The target is a sodium:proton antiporter from Lactiplantibacillus, or possibly one domain of it: MGVNSMLSLGIRPGLIASHTIVINDALSYQIRLSKLRLGPDVYRLDIRATTTLGRLTVSHAHYHNFATAQQAFNHQRHQLESH

The starting design is a 76-residue minibinder: MAEFSFEIDVEGFSPGDAEYIRGRLRGIIRRIKEIARSPDDDELSEEIKQFMLLLFLRALQEIVEEVEERRREENS

Here is the predicted structure of the unmutated complex.
């Protein structure tokens, strides 16, 4: 059993990682990586925008490999921090 | 395989504001997806996908600020 297989087997559905970026006093983005219950190894990358009136969650990518999903999360975090 | 998509969930806004936001964002997503289609590209590069996400987030910010401004103006 390889390392990626162990990571996949040991990951429970739900939120795996998050990172919050504050834009201003009225807006923040939370980058979210989740494992879905829909089947083995389905991962989703979301952006949740929190505003003064409400919240928007944008699901923008799905992955079938944990390492790929984690790399995408780190990439997105880096990109948004660099803006 | 990784899929580039936009599914939107809107919470806490009034039903009218939520519908307006969804409509505006769906239009933006449609334009982004049109730009992303390339007959000569097997898969969009990660860099292009990230740039398109940044464009989407810029539009999202502008739309939310517009709705917030309207609510301030409607406050009696």
């Amino acid at each position: 059993m390889g390392v990626n297989s162990m990571l996949s087997l040991g990951i429970r559905p739900g939120l795996i990682a998050s990172h919050t970026i504050v834009i201003n006093d009225a807006l923040s983005y939370q980058i979210r990586l989740s494992k879905l219950r829909l089947g083995p190894d389905v991962y989703r990358l979301d952006i949740r925008a929190t505003t003064t009136l409400g919240r928007l969650t944008v699901s923008h990518a799905h992955y079938h490999n944990f390492a790929t999903a984690q790399q995408a999360f780190n990439h997105q975090r880096h990109q948004l921090e660099s803006h | 395989m990784a899929e580039f998509s936009f599914e939107i969930d809107v919470e806490g806004f009034s039903p009218g504001d939520a519908e307006y936001i969804r409509g505006r964002l769906r239009g933006i997503i449609r334009r982004i997806k049109e730009i992303a289609r390339s007959p000569d590209d097997d898969e969009l590069s990660e860099e292009i996908k990230q740039f398109m996400l940044l464009l989407f987030l810029r539009a999202l910010q502008e739309i939310v600020e517009e709705v917030e401004e309207r609510r301030r103006e409607e406050n009696s």

The site combines an exposed strand edge with an adjoining, largely nonpolar face. The binder's first strand pairs with the edge, from target R55 to H62, through backbone hydrogen bonds. Its second helix lies across the face, which includes target L27, Y29, I47 and V58, between a target helix bearing Q79 and the target loop at T52 and L53.

All structures and effects described here come from computation, not experiment. Each mutant is made from the baseline, the best design up to that point.

## Mutant 1: M1->S and E7->M

The variant with M1->S and E7->M is predicted to bind on par with the baseline. M7 keeps the backbone hydrogen bond to target S59, which suggests that the glutamate's charge is dispensable. S1 gives up marginal contact with target H62 and H64, and strand pairing at target H60 and H62 lapses without evident net cost. Neither substitution is kept.

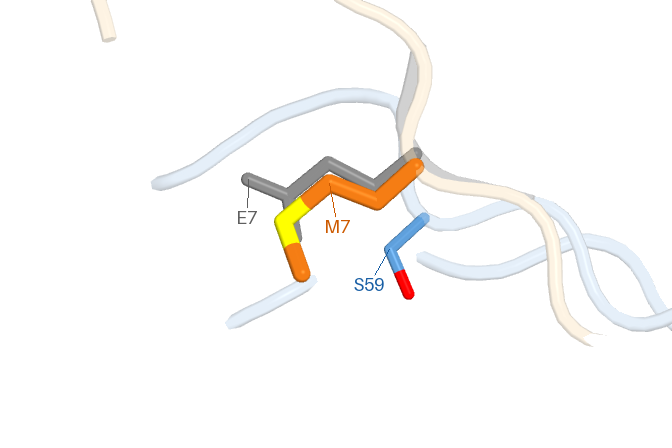
E7->M beside target S59, with the old side chain in gray, the new one in orange and the target in blue. In every panel, a dashed line is a polar contact in that particular model; the text follows the consensus of the predictions, so the two can differ.

## Mutant 2: D9->S

The computed binding outcome for D9->S is a loss, so the baseline stands. Both residues bond to target T57 through the backbone, and the contacts leave the difference unexplained.

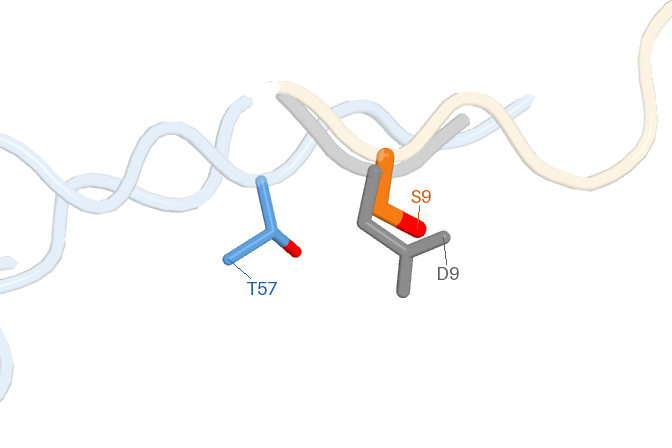
D9->S beside target T57.

## Mutant 3: A2->G

Owing to A2->G, the modelled complex strengthens. A2 rests against target Y63, whereas glycine has no lasting partner, and the backbone bond from binder E3 to target H62 also disappears. Lost contacts hardly explain a gain, though a more flexible terminus might relieve strain. G2 enters the baseline.

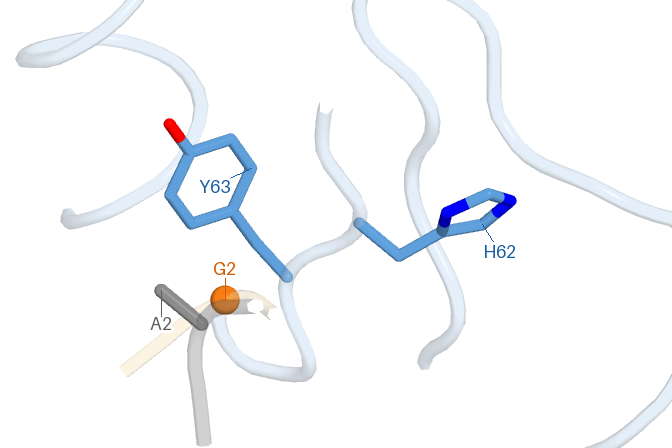
A2->G near target H62 and Y63.

## Mutant 4: M1->S and E68->L

Together, M1->S and E68->L are predicted to benefit binding. E68, on the second helix, hydrogen bonds to target T52 and lies against target L53. Leucine gives up the hydrogen bonds and nestles among target L27, T51 and L53, while S1 only grazes target T68. Backbone bonds also form from binder E3 to target H62 and from binder F13 to target L53.

A nonpolar side chain plausibly suits this leucine-rich patch better than a carboxylate, which is costly to withdraw from water, but the two substitutions are not tested separately. Both are carried forward.

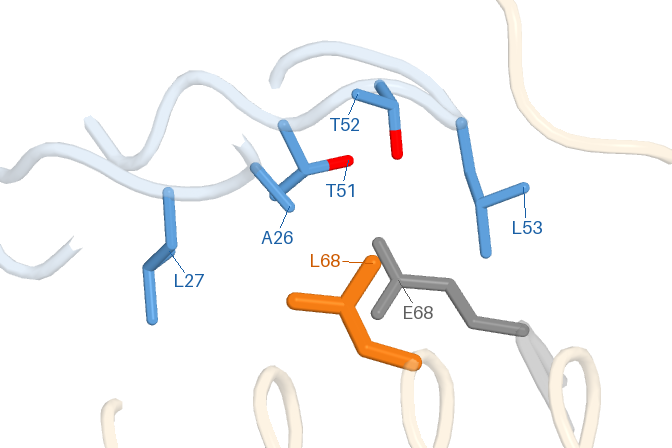
E68->L among target A26, L27, T51, T52 and L53.

## Mutant 5: D9->E and V64->I

After D9->E and V64->I, the binder is expected to hold the target more loosely than the baseline does. E9 preserves the backbone bond to target T57. Isoleucine exchanges valine's contact with target A49 for L27, T51 and L56, while binder L54, L57 and R58 lose hold of target Q79. The added bulk may shift the helix, although E9 could also contribute. The pair is dropped.

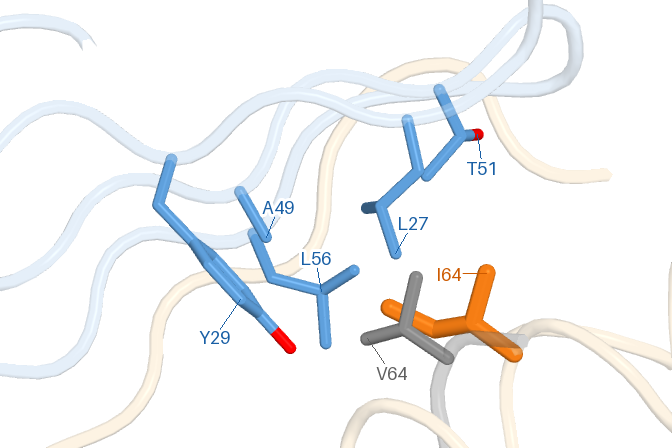
V64->I with target L27, Y29, A49, T51 and L56.

## Mutant 6: S5->P and E11->D

The predicted affinity with S5->P and E11->D trails that of the baseline. D11 retains both the backbone bond and the salt bridge to target R55. Proline, which has no amide hydrogen, loses serine's backbone bond to target H60, and the neighbouring bond from binder E3 to target H62 goes too. Disrupted strand pairing is thus the likelier cause. Neither change is kept.

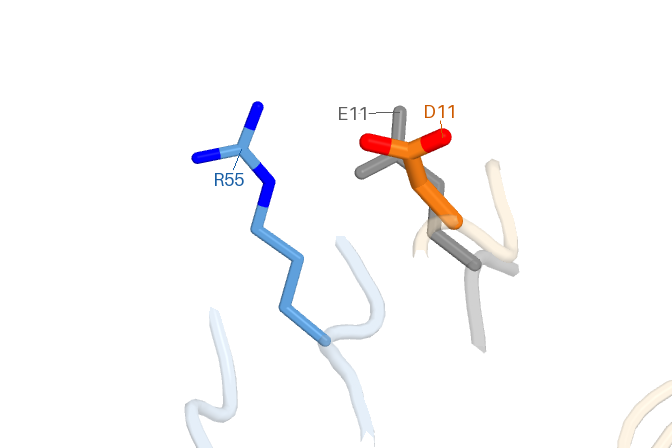
E11->D beside target R55.

## Mutant 7: S1->L and L54->R

The variant with S1->L and L54->R is predicted to bind far more weakly than the baseline. Position 1 stays at the fringe of the interface. L54 sits against target Q79, which arginine scarcely reaches, and binder Q50 loses its hydrogen bond to target H75. Replacing a compact nonpolar group with a long charged one may unseat this part of the helix. Both substitutions are discarded.

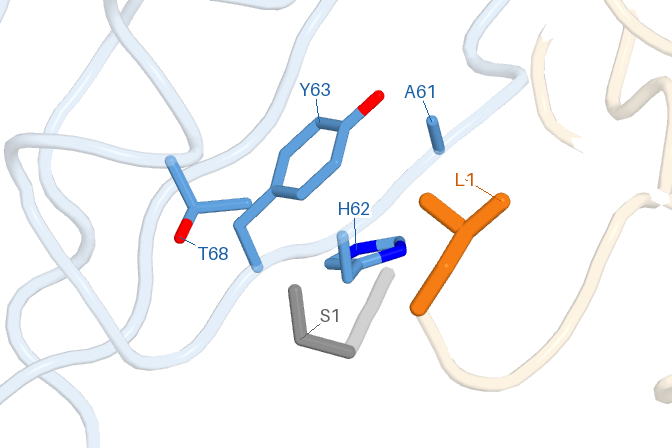
S1->L near target A61, H62, Y63 and T68.

## Mutant 8: L57->S and L68->H

For L57->S with L68->H, the computed outcome is a large loss of binding. L57 fits among target I47, Q79 and L80, whereas serine hydrogen bonds to target Y29. Histidine likewise trades the contacts of L68 with target L27, T51 and L53 for a hydrogen bond to T52. The new polar bonds apparently cannot repay the lost nonpolar burial, though each position's share is unknown. Both leucines stay.

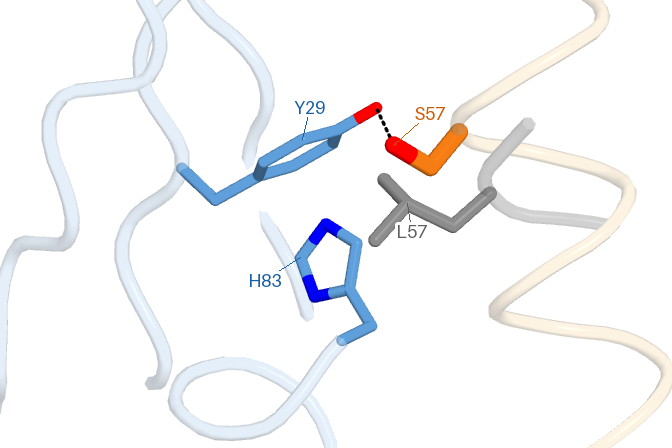
L57->S near target Y29 and H83, with the old binder superimposed on the new pose.

## Mutant 9: F13->L and E65->Q

With F13->L and E65->Q, the modelled complex weakens greatly. L13 still meets target L53 and G54, but loses phenylalanine's contact with target R55 and its backbone bond to target L53. The salt bridge from binder E11 to R55 also breaks, so the ring may help position that arginine. Q65 forfeits the glutamate's contact with target L27 and hydrogen bond to target Y29. Either change could be responsible, and neither is kept.

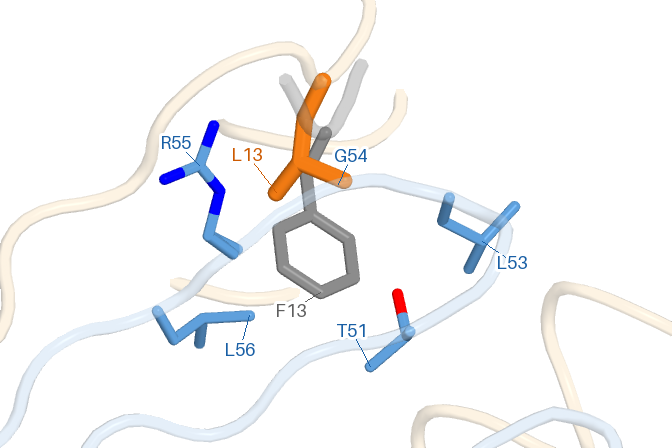
F13->L with target T51, L53, G54, R55 and L56.

## Mutant 10: E11->N

E11->N is predicted to be very harmful to binding. Asparagine keeps the backbone bond to target R55 but, being neutral, cannot form the salt bridge that glutamate and aspartate both make. Binder I21 and L25 also slip off target L56. The charge pair appears to anchor this end of the strand, and E11 stays.

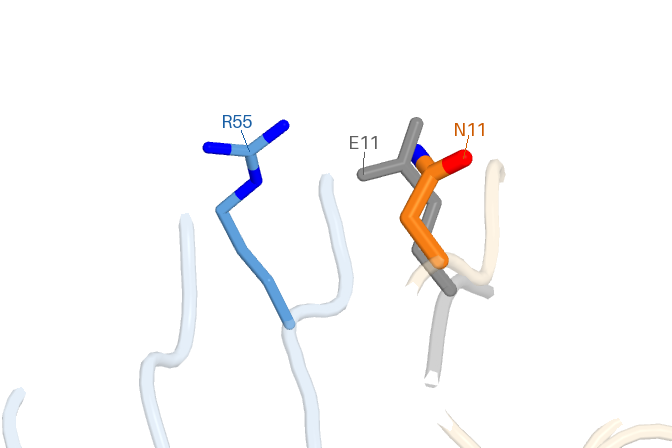
E11->N beside target R55.

## Mutant 11: F4->M and D9->E

After F4->M and D9->E, the binder is expected to grip the target more tightly than the baseline does. Position 4 still only brushes target H60, and position 9 keeps its backbone bond to target T57. On the helix, binder Q50 gains contact with target A72 and binder L54 with target Q76, while hydrogen bonds to target Q79 are lost.

These exchanges offer no clear explanation, and because E9 also occurs in the unfavourable mutant 5, it cannot simply take the credit. Both substitutions join the baseline.

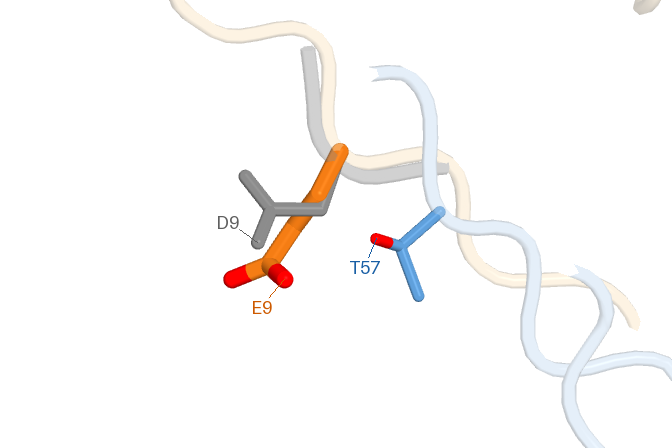
D9->E beside target T57.

## Mutant 12: E7->V and A59->V

The computed affinity with E7->V and A59->V falls far below that of the baseline. V7 keeps the backbone bond to target S59, and position 59 has no stable target contact in either form. Binder Q50 and L54 lose their new contacts with target A72 and Q76, and binder Q61 loses its hydrogen bond to target Y29. The pair is not kept.

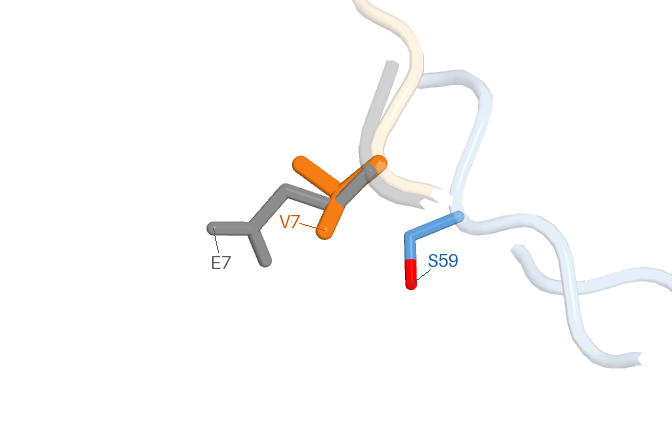
E7->V beside target S59.

## Mutant 13: V10->M and V64->I

The variant with V10->M and V64->I is predicted to bind more weakly than the baseline. Methionine makes fuller contact with target L56 than V10 does, while position 64 moves from target A49 to T51. Binder E3 and S5 lose their hydrogen bonds to target H62. Extra bulk at one end of the interface may disturb the other, and both valines stay.

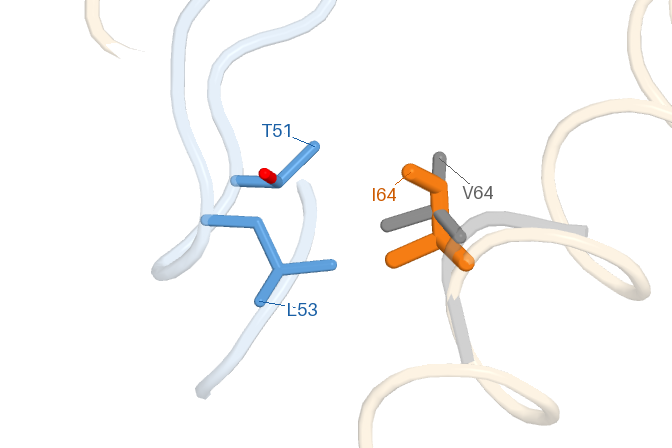
V64->I near target T51 and L53, with the old binder superimposed on the new pose.

## Mutant 14: M4->I and E7->V

The modelled outcome for M4->I with E7->V is a large loss of binding. I4 skims target H60 as methionine does, and V7 still pairs with target S59. The helix again loses contact with target A72 and Q76, which casts suspicion on V7, the substitution shared with mutant 12. The baseline is unchanged.

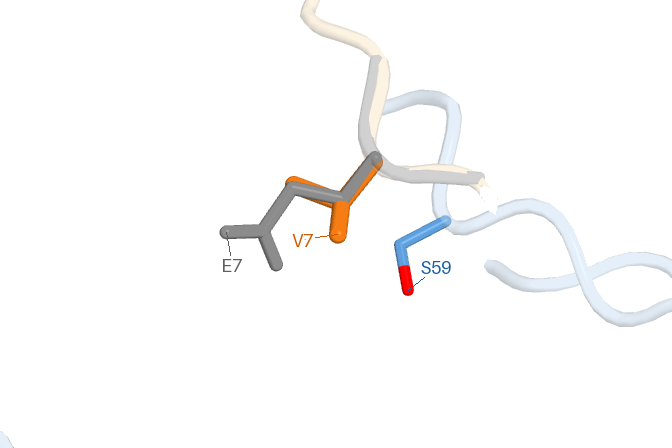
E7->V next to target S59.

## Mutant 15: S5->E and E7->V

Owing to S5->E and E7->V, the predicted complex weakens. Backbone bonds to target H60 and S59 persist, but E5 merely leans on target H62 where serine hydrogen bonds to it. The loss is milder than in the earlier V7 mutants, so E5 may partly compensate. Neither substitution is kept.

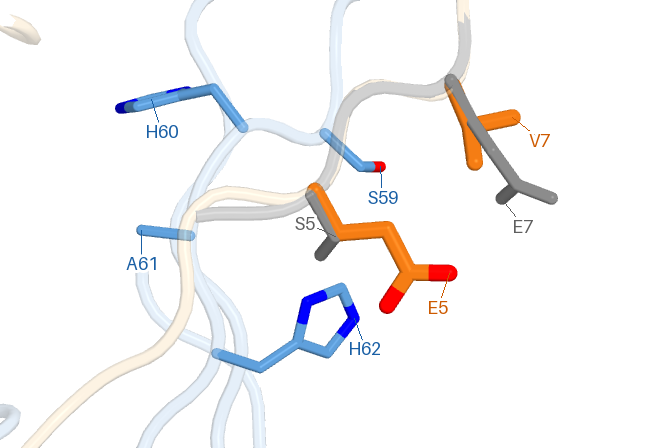
S5->E and E7->V along target S59, H60, A61 and H62.

## Mutant 16: E7->V and V64->I

Combining E7->V and V64->I is computed to be very harmful to binding. V7 remains paired with target S59, and I64 this time keeps target A49 while adding L56. Binder I8, however, parts from target V58, and the helix contacts with target A72 and Q76 disappear. The pair is dropped, with the isoleucine's own contribution unresolved.

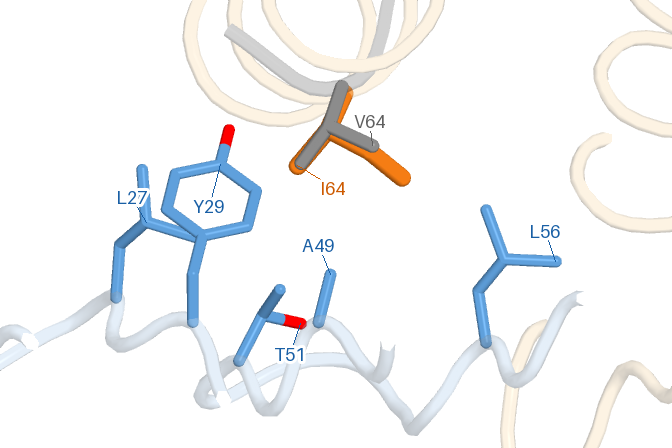
V64->I among target L27, Y29, A49, T51 and L56.

## Mutant 17: E7->V

The predicted affinity with E7->V alone trails the baseline by a wide margin, so E7 stays. The backbone bond to target S59 survives, yet binder Q50, L54 and Q61 lose their respective links to target A72, Q76 and Y29. Valine is therefore enough to produce a large loss.

Because neutral methionine is tolerated in mutant 1, albeit on an earlier baseline, branching near the backbone may matter more than lost charge. Valine usually suits strands, however, and the local contacts do not reveal the cause.

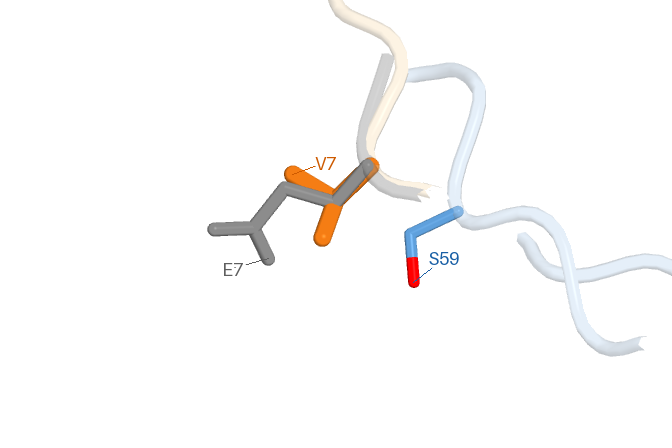
E7->V with target S59.

## What the target favors

The best design is mutant 11, which carries M1->S, A2->G, F4->M, D9->E and E68->L: SGEMSFEIEVEGFSPGDAEYIRGRLRGIIRRIKEIARSPDDDELSEEIKQFMLLLFLRALQEIVEEVLERRREENS

It is predicted to bind far better than the starting design, and its interface is modelled with confidence.

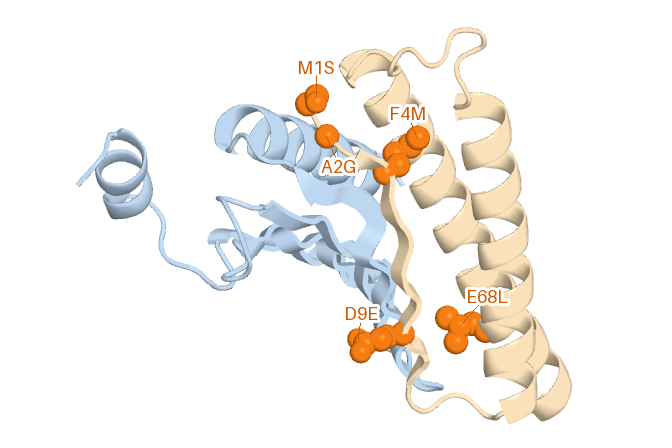
The final complex, with the target in pale blue, the binder in pale orange and side chains that differ from the start as orange spheres.

The predictions favor a binder strand whose positions 3, 5, 7, 9 and 11 pair with the target edge from H62 to R55. Side chains matter even where backbone bonds persist: an acid at 11 bridges to target R55, glutamate is preferred to valine at 7, and an acid to serine at 9. Just beyond the strand, aromatic F13 covers target L53 to R55.

On the second helix, they favor leucines at 54 and 57 near target Q79, valine at 64 against target A49, and leucine at 68 among target L27, T51 and L53, with binder E65 hydrogen bonding to target Y29.

The clearest things to avoid, each tested alone, are valine at 7, asparagine at 11 and, less severely, serine at 9. Paired substitutions also argue, with less certainty, against proline in the strand, a smaller residue at 13, added bulk at 64, and polar replacements for the leucines at 54, 57 and 68.